# An antibody Fv against a Flavobacteriales plasmid stabilization protein

## The target surface

The binder covers a patch of helix and strand on a plasmid stabilization protein from Flavobacteriales. The helical part mixes leucines and isoleucines with charged, mostly acidic side chains. Beside it lie the N-terminal strand and a short stretch of loop and strand from later in the chain. All structures and outcomes here are computed predictions, and none comes from an assay.

Target: MKIVWEDRALSDLKNAISFIKLQSPKNAEMVLEKLIKLSESLSNMPYKFPKEPVYNRENIRFVTKWSFKIIYQVENEMIIILRIFSIHQNPDKILE

Starting Fv: VH: EVQLVQSGAEVKKPGESLKISCKGSGYLFLIYKIGWVRQMPGKGLEWMGDIYIIRSETTYSEKFKVQVTISADKSISTAYLQWSSLKASDTAMYYCARTGPAIIRKLEGVIQYWGQGTLVTVSS VL: DIVMTQTPLSLSVTPGQPASISCRSSQSLLDSYGDTFLHWYLQKPGQSPQLLIYKVSNRASGVPDRFSGSGSGTDFTLKISRVEAEDVGVYYCSQSRTSPITFGQGTKVEIK

This is the structural model for those sequences.
């Protein structure tokens, strides 16, 4: 399966990394690498992780790493990364 | 503010080795591909290959596959093009090129930024 | 490898007149998701190439609207509605539908 990111997810990633980079450039690089590798692993058994409850669709799933919730959609032969969402935010902002 | 800054011009003899560099700044270096494009004197553009930085995954045009090595050093945001034994026919301008983010399908292979070029002259 | 063929290879244009460059690919550049990976680059004299148009018809940032692209499948056209002196250089079409990326031969545009 091919892994692709929507523009919003890329923007989410850039914002998260920029914030971490202010505190520790080394941690920012490590977080960036791990989040990218995690997203690439989703092609293996993509329905393994739970359904995302705000979207409430069988083909929209999420995985958590650190304080980040990676929200993705399984569609056709793709994994589409929709959001990199902070678990401390109001869940209703997921769709914004 | 995205910049690709290449190493300076090179004058070499046949049989010598050479490694030229391309330093990226102003963007998240790891999530992009850096490619190399050859332009022989008075000729058009030829894609040589690229590297996806975070995976260290290289792809070569068949013409260049055994002639050059593409690599990168993540710690200094730098990609390299390297010859083990130069030939006179390697005389050309060499550009590094950054495509859209490798994770964005709809920008696959769109070259958004180009380096200033490195002129390589190989003569006896 | 996908072969990209440009015509003409050279254009001499009176300032203010339109110009048109054709590019043909040996295979369709349309992918299964509806995107067509045909791009145009301009190399002005003594400069690096620069992105002009991507995915057939999308102008890159800062590119004037006198540049437009069209086409589908294997046939594509770049148009300059009114050629200006700053438009001189070599225009290349390129495909990224399949690896490796390939370029057309280039079209040299000059002012007569």
């Amino acid at each position: 399966m091919k892994i692709v990111w929507e523009d919003r997810a890329l923007s989410d990633l850039k914002n998260a990394i920029s914030f971490i980079k202010l505190q520790s450039p080394k941690n920012a690089e490590m977080v960036l690498e791990k989040l990218i590798k995690l997203s690439e692993s989703l092609s293996n058994m993509p329905y393994k992780f739970p359904k995302e409850p705000v979207y409430n669709r069988e083909n929209i799933r999420f995985v958590t790493k650190w304080s980040f919730k990676i929200i993705y959609q399984v569609e056709n032969e793709m994994i589409i990364i929709l959001r990199i969402f902070s678990i401390h935010q109001n869940p209703d902002k997921i769709l914004e | 503010e995205v910049q690709l800054v290449q190493s300076g011009a090179e004058v070499k003899k046949p049989g010598e080795s050479l490694k030229i560099s391309c330093k990226g700044s102003g963007y998240l270096f790891l999530i992009y591909k850096i490619g190399w494009v050859r332009q022989m004197p008075g000729k058009g553009l030829e894609w040589m290959g690229d590297i996806y930085i975070i995976r260290s995954e290289t792809t070569y045009s068949e013409k260049f596959k055994v002639q050059v090595t593409i690599s990168a050093d993540k710690s200094i945001s730098t990609a390299y093009l390297q010859w083990s034994s130069l030939k006179a026919s390697d005389t050309a301008m060499y550009y590094c090129a950054r495509t859209g983010p490798a994770i964005i399908r709809k920008l696959e292979g769109v070259i958004q930024y180009w380096g200033q070029g490195t002129l390589v002259t190989v003569s006896s | 490898d996908i072969v990209m063929t440009q015509t003409p290879l050279s254009l001499s244009v009176t300032p203010g007149q339109p110009a048109s460059i054709s590019c043909r690919s040996s295979q369709s550049l349309l992918d299964s998701y509806g995107d067509t990976f045909l791009h145009w680059y301009l190399q002005k004299p003594g400069q690096s190439p620069q992105l002009l148009i991507y995915k057939v018809s999308n102008r890159a940032s800062g590119v004037p609207d006198r540049f437009s692209g069209s086409g589908s499948g294997t046939d594509f056209t770049l148009k300059i509605s009114r050629v200006e002196a700053e438009d001189v250089g070599v225009y290349y079409c390129s495909q990224s539908r399949t690896s490796p990326i390939t370029f057309g031969q280039g079209t040299k545009v000059e002012i007569k």

Binder residues carry H: for the heavy chain or L: for the light chain, and residues without a prefix belong to the target. Numbering is sequential along each chain and follows no antibody scheme. Each variant is made from the baseline, the best design up to that point, and is compared with it.

## The heavy-chain loops

The first variant is H:Arg105→Pro, in CDR-H3. The starting Fv cannot be placed on the target with confidence, so neither this arginine nor any other starting residue has known contacts. The variant ranks worse, and its placement is also uncertain. Proline removes a positive charge and a backbone NH while restricting the loop's shape, any of which might be the cost.

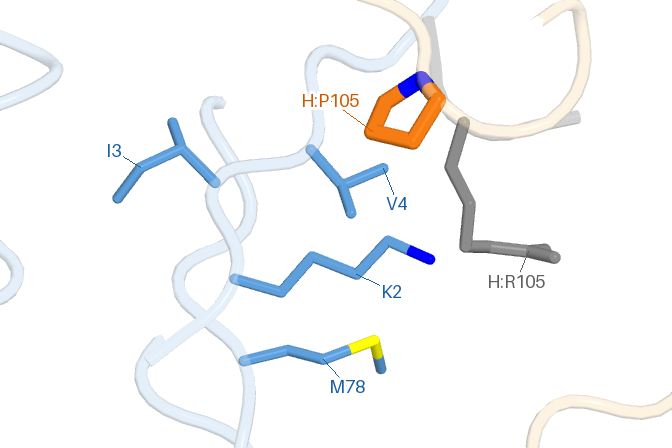
H:Arg105→Pro with Lys2, Ile3, Val4 and Met78, showing the old side chain in gray, the new one in orange and the target's residues in blue. Throughout, dashed lines are the polar contacts of just the one model drawn; the discussion ignores those that don't recur across predictions.

H:Ile31→Val shortens a CDR-H1 side chain by one carbon and keeps its branching. This also ranks worse. No reliable pose emerges, so a loss of useful hydrophobic surface is only a guess.

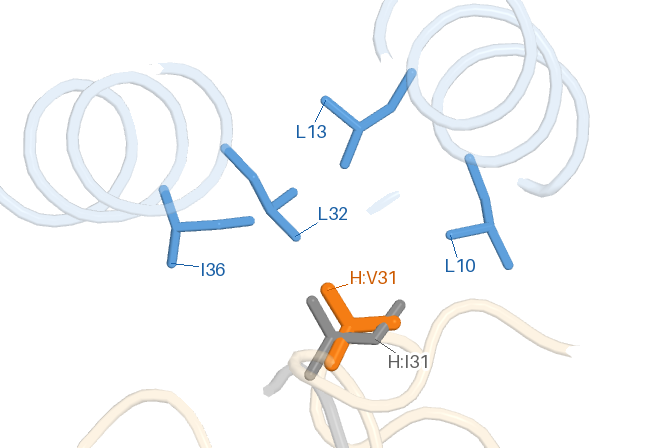
H:Ile31→Val with the target's Leu10, Leu13, Leu32 and Ile36.

H:Tyr32→Arg + H:Arg55→Asn adds a positive charge to CDR-H1 and takes one from CDR-H2. The pair ranks worse than the baseline. Net charge is unchanged, but there are no dependable contacts to show which of the local changes matters.

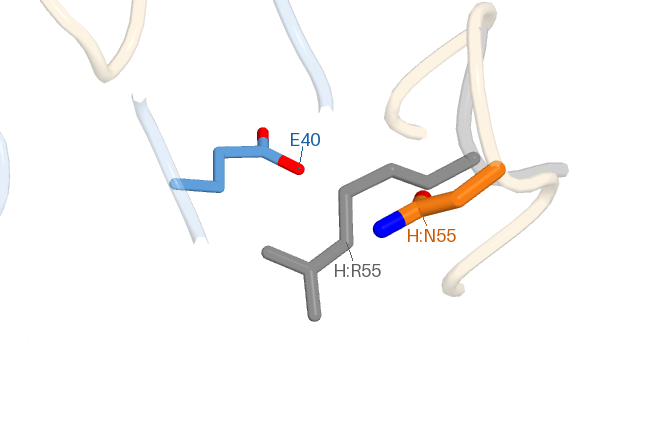
H:Arg55→Asn with the target's Glu40.

Next comes H:Tyr32→Arg alone, which trades an aromatic ring for a long, charged chain. It ranks worse and leaves the pose unsettled. The arginine is therefore unfavorable by itself and could account for the previous result, while the effect of H:Asn55 stays unknown.

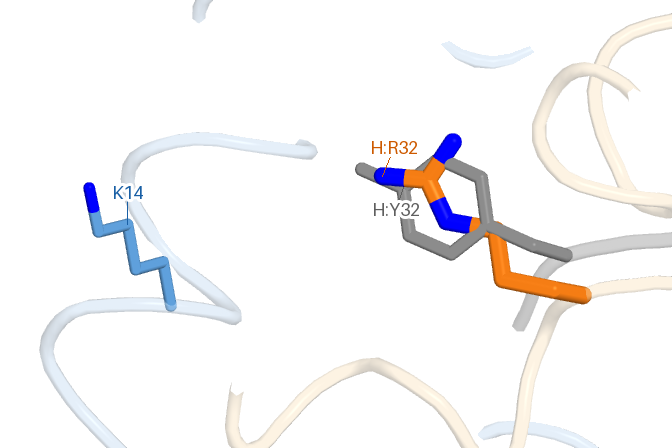
H:Tyr32→Arg with the target's Lys14.

H:Leu30→Phe + H:Arg105→Phe puts aromatic rings into CDR-H1 and CDR-H3. The result is a worse rank. The added hydrophobic bulk gives the Fv no definite place on the target, and the effects of the two rings cannot be separated.

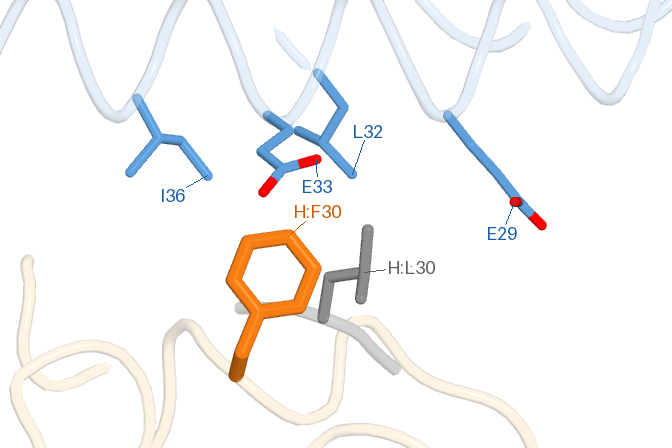
H:Leu30→Phe with Glu29, Leu32, Glu33 and Ile36 of the target.

In H:Ile54→Lys + H:Ile103→Trp, a CDR-H2 isoleucine becomes charged and a CDR-H3 isoleucine becomes much larger. This variant ranks worse too. Either the charge or the bulk could be poorly accommodated, but the modelled complex is too uncertain to say.

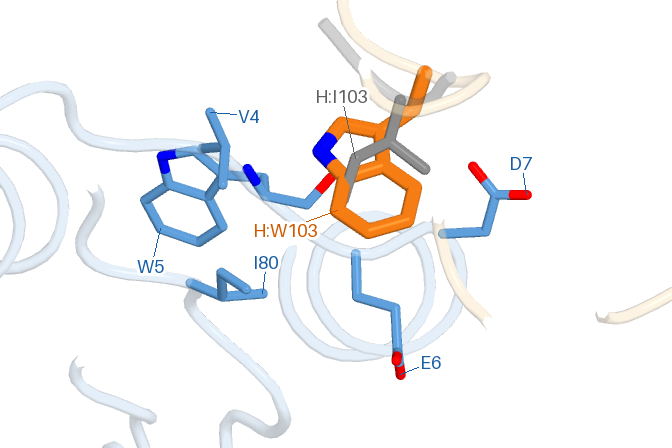
H:Ile103→Trp, with the old binder laid onto the new pose, alongside Val4, Trp5, Glu6, Asp7 and Ile80.

H:Tyr32→Gln offers a neutral, polar replacement for the CDR-H1 tyrosine. It ranks worse, again without a trustworthy pose. Since glutamine and arginine both fall short as single mutations, losing the ring is a likelier common cause than gaining a charge.

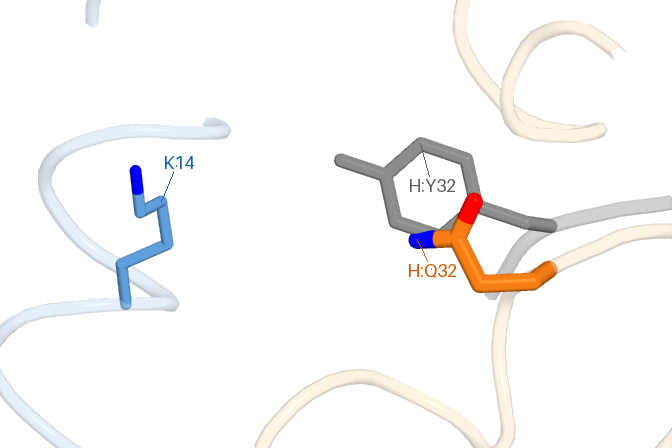
H:Tyr32→Gln with the target's Lys14.

H:Leu30→His + H:Tyr52→Ile makes a CDR-H1 position more polar and removes an aromatic ring from CDR-H2. Together they rank worse. No firm contacts are available to explain this or to divide the loss between them.

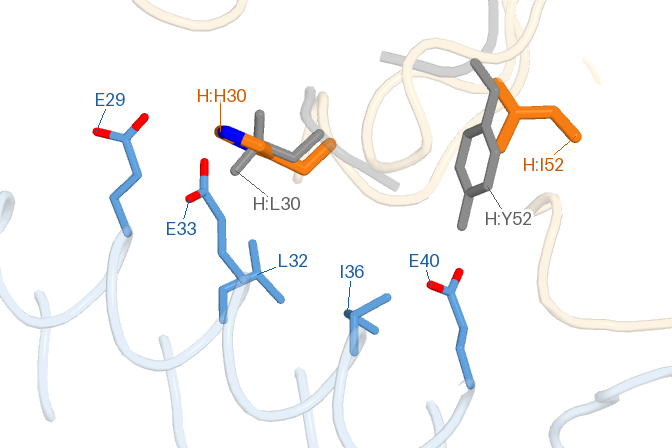
H:Leu30→His + H:Tyr52→Ile with Glu29, Leu32, Glu33, Ile36 and Glu40.

H:Ile103→Arg + H:Lys106→His in effect moves a positive charge along CDR-H3, onto a formerly hydrophobic position. The variant ranks worse and its placement remains doubtful. Burying an arginine would be costly, though nothing here establishes that it is buried.

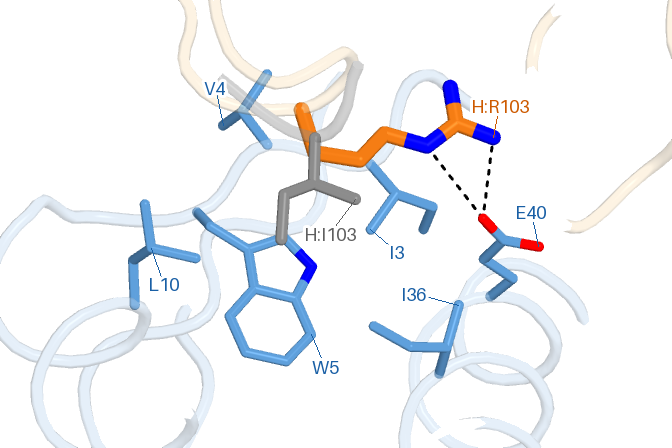
H:Ile103→Arg with Ile3, Val4, Trp5, Leu10, Ile36 and Glu40.

H:Ile31→Leu + H:Ile103→Tyr shifts a branch point in CDR-H1 and adds a ring to CDR-H3. It ranks worse, so the starting Fv is still the baseline. Both positions stay largely nonpolar, which hints that shape matters, but there is no secure pose to confirm it.

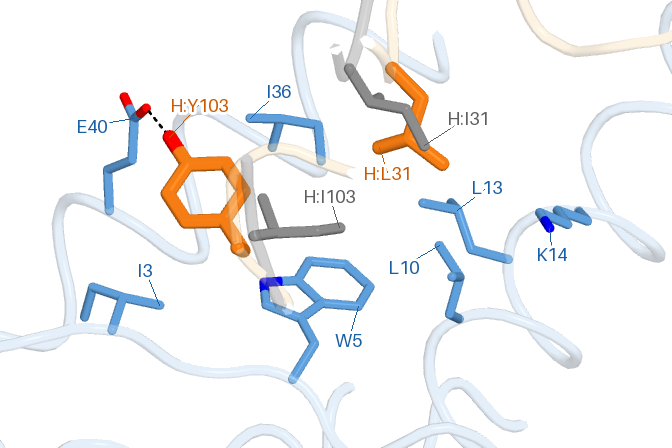
H:Ile31→Leu + H:Ile103→Tyr with Ile3, Trp5, Leu10, Leu13, Lys14, Ile36 and Glu40.

## CDR-L1, CDR-H3 and the target's strands

L:Tyr33→Arg replaces a CDR-L1 tyrosine whose partners in the baseline are unknown. The variant ranks about the same and is not carried forward. The arginine only grazes Met78, probably too slight a contact to make a difference.

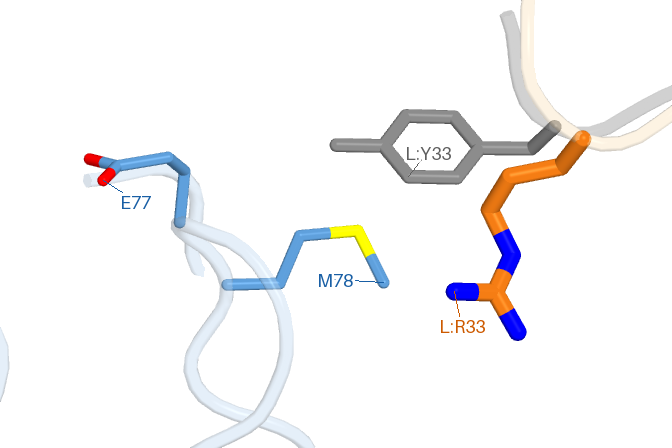
L:Tyr33→Arg with the target's Glu77 and Met78.

H:Ile104→Lys + H:Arg105→Pro changes two CDR-H3 neighbors, neither with assignable contacts. The rank is essentially unchanged, and the baseline stays. Since the proline alone ranks worse, the lysine appears to offset it, perhaps by restoring the loop's positive charge. The pose is too uncertain to check that idea.

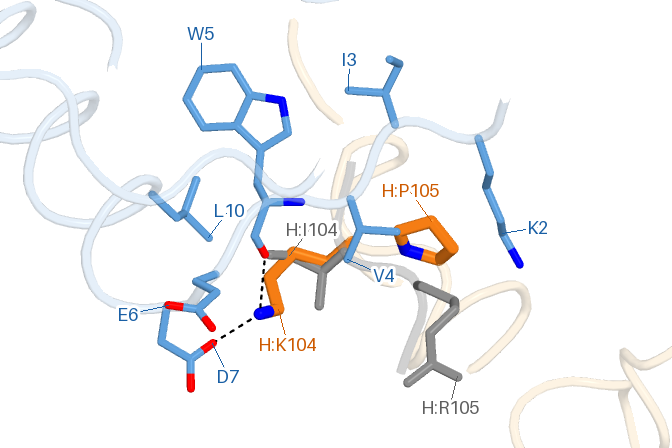
H:Ile104→Lys + H:Arg105→Pro with the target's residues Lys2 through Asp7 and Leu10.

H:Ile103→Met swaps a branched CDR-H3 side chain, with no known partners, for a flexible, unbranched one of similar size. This variant ranks better and becomes the baseline. The Fv now has a defined pose, in which H:Met103 rests against Trp5 and the backbones of the two residues share a hydrogen bond.

Isoleucine has the same backbone groups, so the side chain's part in that bond must be indirect. Methionine plausibly bends to fit beside the tryptophan and lets the loop approach the strand. Tryptophan and tyrosine may be too bulky for this and arginine too polar, although each appears only alongside a second mutation.

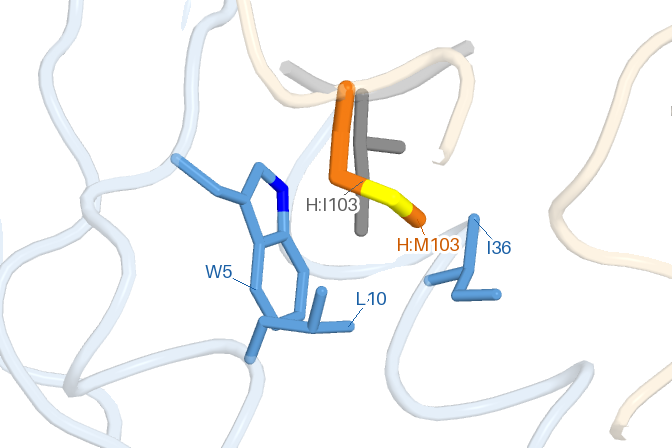
H:Ile103→Met with the target's Trp5, Leu10 and Ile36.

H:Arg105→Pro is now made in the baseline carrying H:Met103, where the arginine just brushes Val4. It ranks worse. That is despite the proline packing against Val4 and H:Lys106 gaining a salt bridge to Asp7, so the contacts do not explain the result. As a single mutation, proline has now lost ground in two backgrounds, which suggests that the missing charge or the constrained backbone outweighs the added contacts.

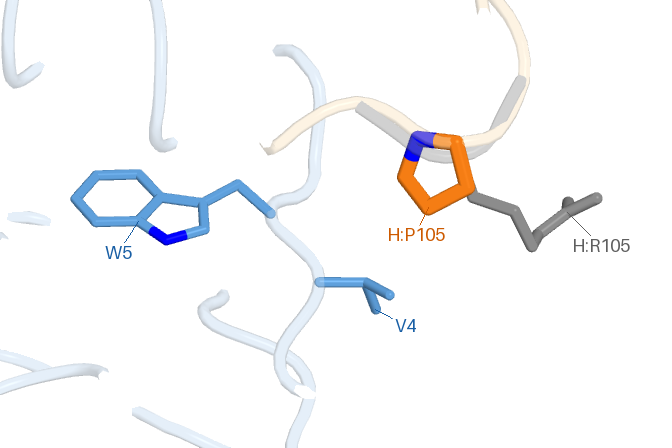
H:Arg105→Pro with the target's Val4 and Trp5.

H:Ala102→Lys + H:Arg105→Pro combines the proline with a different nearby lysine. In the baseline, the alanine has no consistent target contact and the arginine has only its glancing one with Val4. The combination ranks worse. H:Pro105 lies against Lys2 and Val4, but H:Lys102 finds no stable partner and H:Ile104 loses its packing with Trp5. The loop may have shifted, and restoring its net charge is evidently not always enough to offset the proline.

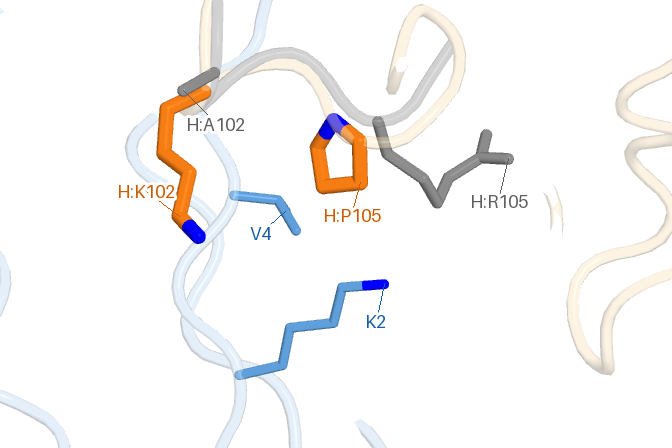
H:Ala102→Lys + H:Arg105→Pro with the target's Lys2 and Val4.

## The heavy chain and the target's helices

H:Leu30→Ile + H:Ile31→Ala alters two CDR-H1 residues that both sit against Leu32 in the baseline. The variant ranks far worse, and the Fv can no longer be placed reliably. Alanine removes most of one side chain, while isoleucine brings the other's branch closer to the backbone. A likely reading is that together they undo a hydrophobic patch that holds the Fv on the helix, though neither mutation is tested alone.

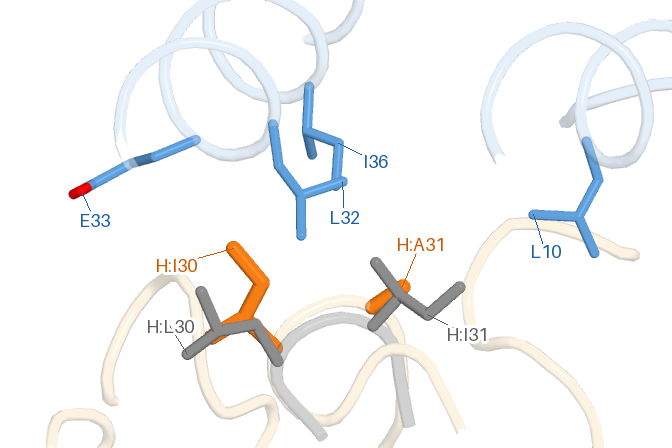
H:Leu30→Ile + H:Ile31→Ala with Leu10, Leu32, Glu33 and Ile36.

H:Arg55→Lys + H:Thr99→Ile changes a CDR-H2 arginine that both packs against Glu40 and forms a salt bridge with it, along with a threonine at the base of CDR-H3 that has no regular target contact. The pair ranks far better, and both mutations enter the baseline. H:Lys55 keeps the salt bridge, while H:Ile99 still has no lasting contact with the target.

Other contacts change at a distance. H:Leu28 gains packing with Leu13 and Ile17, and the framework residue H:Lys74 with Glu29, while H:Pro101 loses its packing with Leu10 and H:Ile104 with Trp5. The Fv seems to settle further onto the helices. The shorter lysine might draw it there, or the isoleucine might reshape the loops from within, and neither can be given the credit alone.

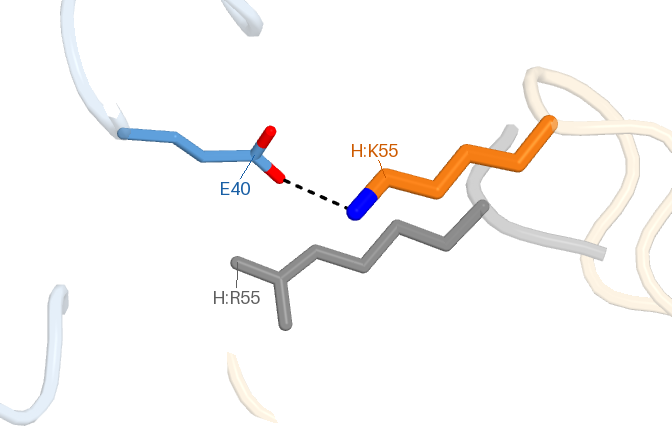
H:Arg55→Lys with the target's Glu40.

## The whole interface

The best design overall carries H:Arg55→Lys + H:Thr99→Ile + H:Ile103→Met. It ranks far better than the starting Fv, and its interface is predicted with confidence.

Best design: VH: EVQLVQSGAEVKKPGESLKISCKGSGYLFLIYKIGWVRQMPGKGLEWMGDIYIIKSETTYSEKFKVQVTISADKSISTAYLQWSSLKASDTAMYYCARIGPAMIRKLEGVIQYWGQGTLVTVSS VL: DIVMTQTPLSLSVTPGQPASISCRSSQSLLDSYGDTFLHWYLQKPGQSPQLLIYKVSNRASGVPDRFSGSGSGTDFTLKISRVEAEDVGVYYCSQSRTSPITFGQGTKVEIK

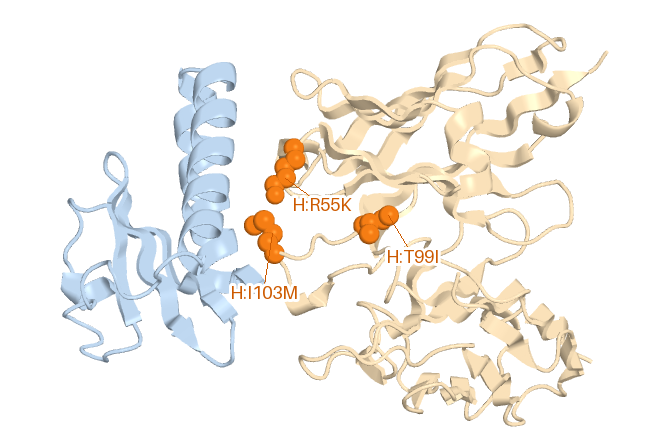
The whole complex, with the target in pale blue, the binder in pale orange and the side chains of H:Lys55, H:Ile99 and H:Met103 as orange spheres.

On the helices, the predictions favor a spread of sizeable aliphatic side chains. H:Leu28 covers Leu13, Lys14 and Ile17. H:Leu30, H:Ile31 and H:Ile54 converge on Leu32, with H:Leu30 also reaching Glu29 and H:Ile54 reaching Glu33 and Ile36. H:Ile104 covers Leu10.

At the strands, they favor a flexible, hydrophobic residue of moderate size at heavy-chain position 103, the one gain traced to a single mutation. H:Met103 packs against Trp5 and Ile36 and hydrogen-bonds to the Trp5 backbone. Beside it, large side chains supply further packing, H:Arg105 with Val4 and Met78, and L:Tyr33 with Lys2 and Met78.

Around this core, the modelled interface matches the target's charges through salt bridges from H:Lys55 to Glu40, H:Lys74 to Glu33, H:Lys106 to Asp7 and H:Glu108 to Lys2. H:Lys55 is favored in combination with H:Ile99. The roles of H:Leu28, H:Lys74 and H:Glu108 rest on the structure alone, since no variant changes them.

The predictions disfavor shrinking H:Ile31, replacing H:Tyr32 with arginine or glutamine, and changing H:Arg105 to proline on its own. Less certainly, because the evidence comes from paired mutations, they also disfavor replacing H:Leu30 or putting an aromatic or charged side chain at heavy-chain position 103.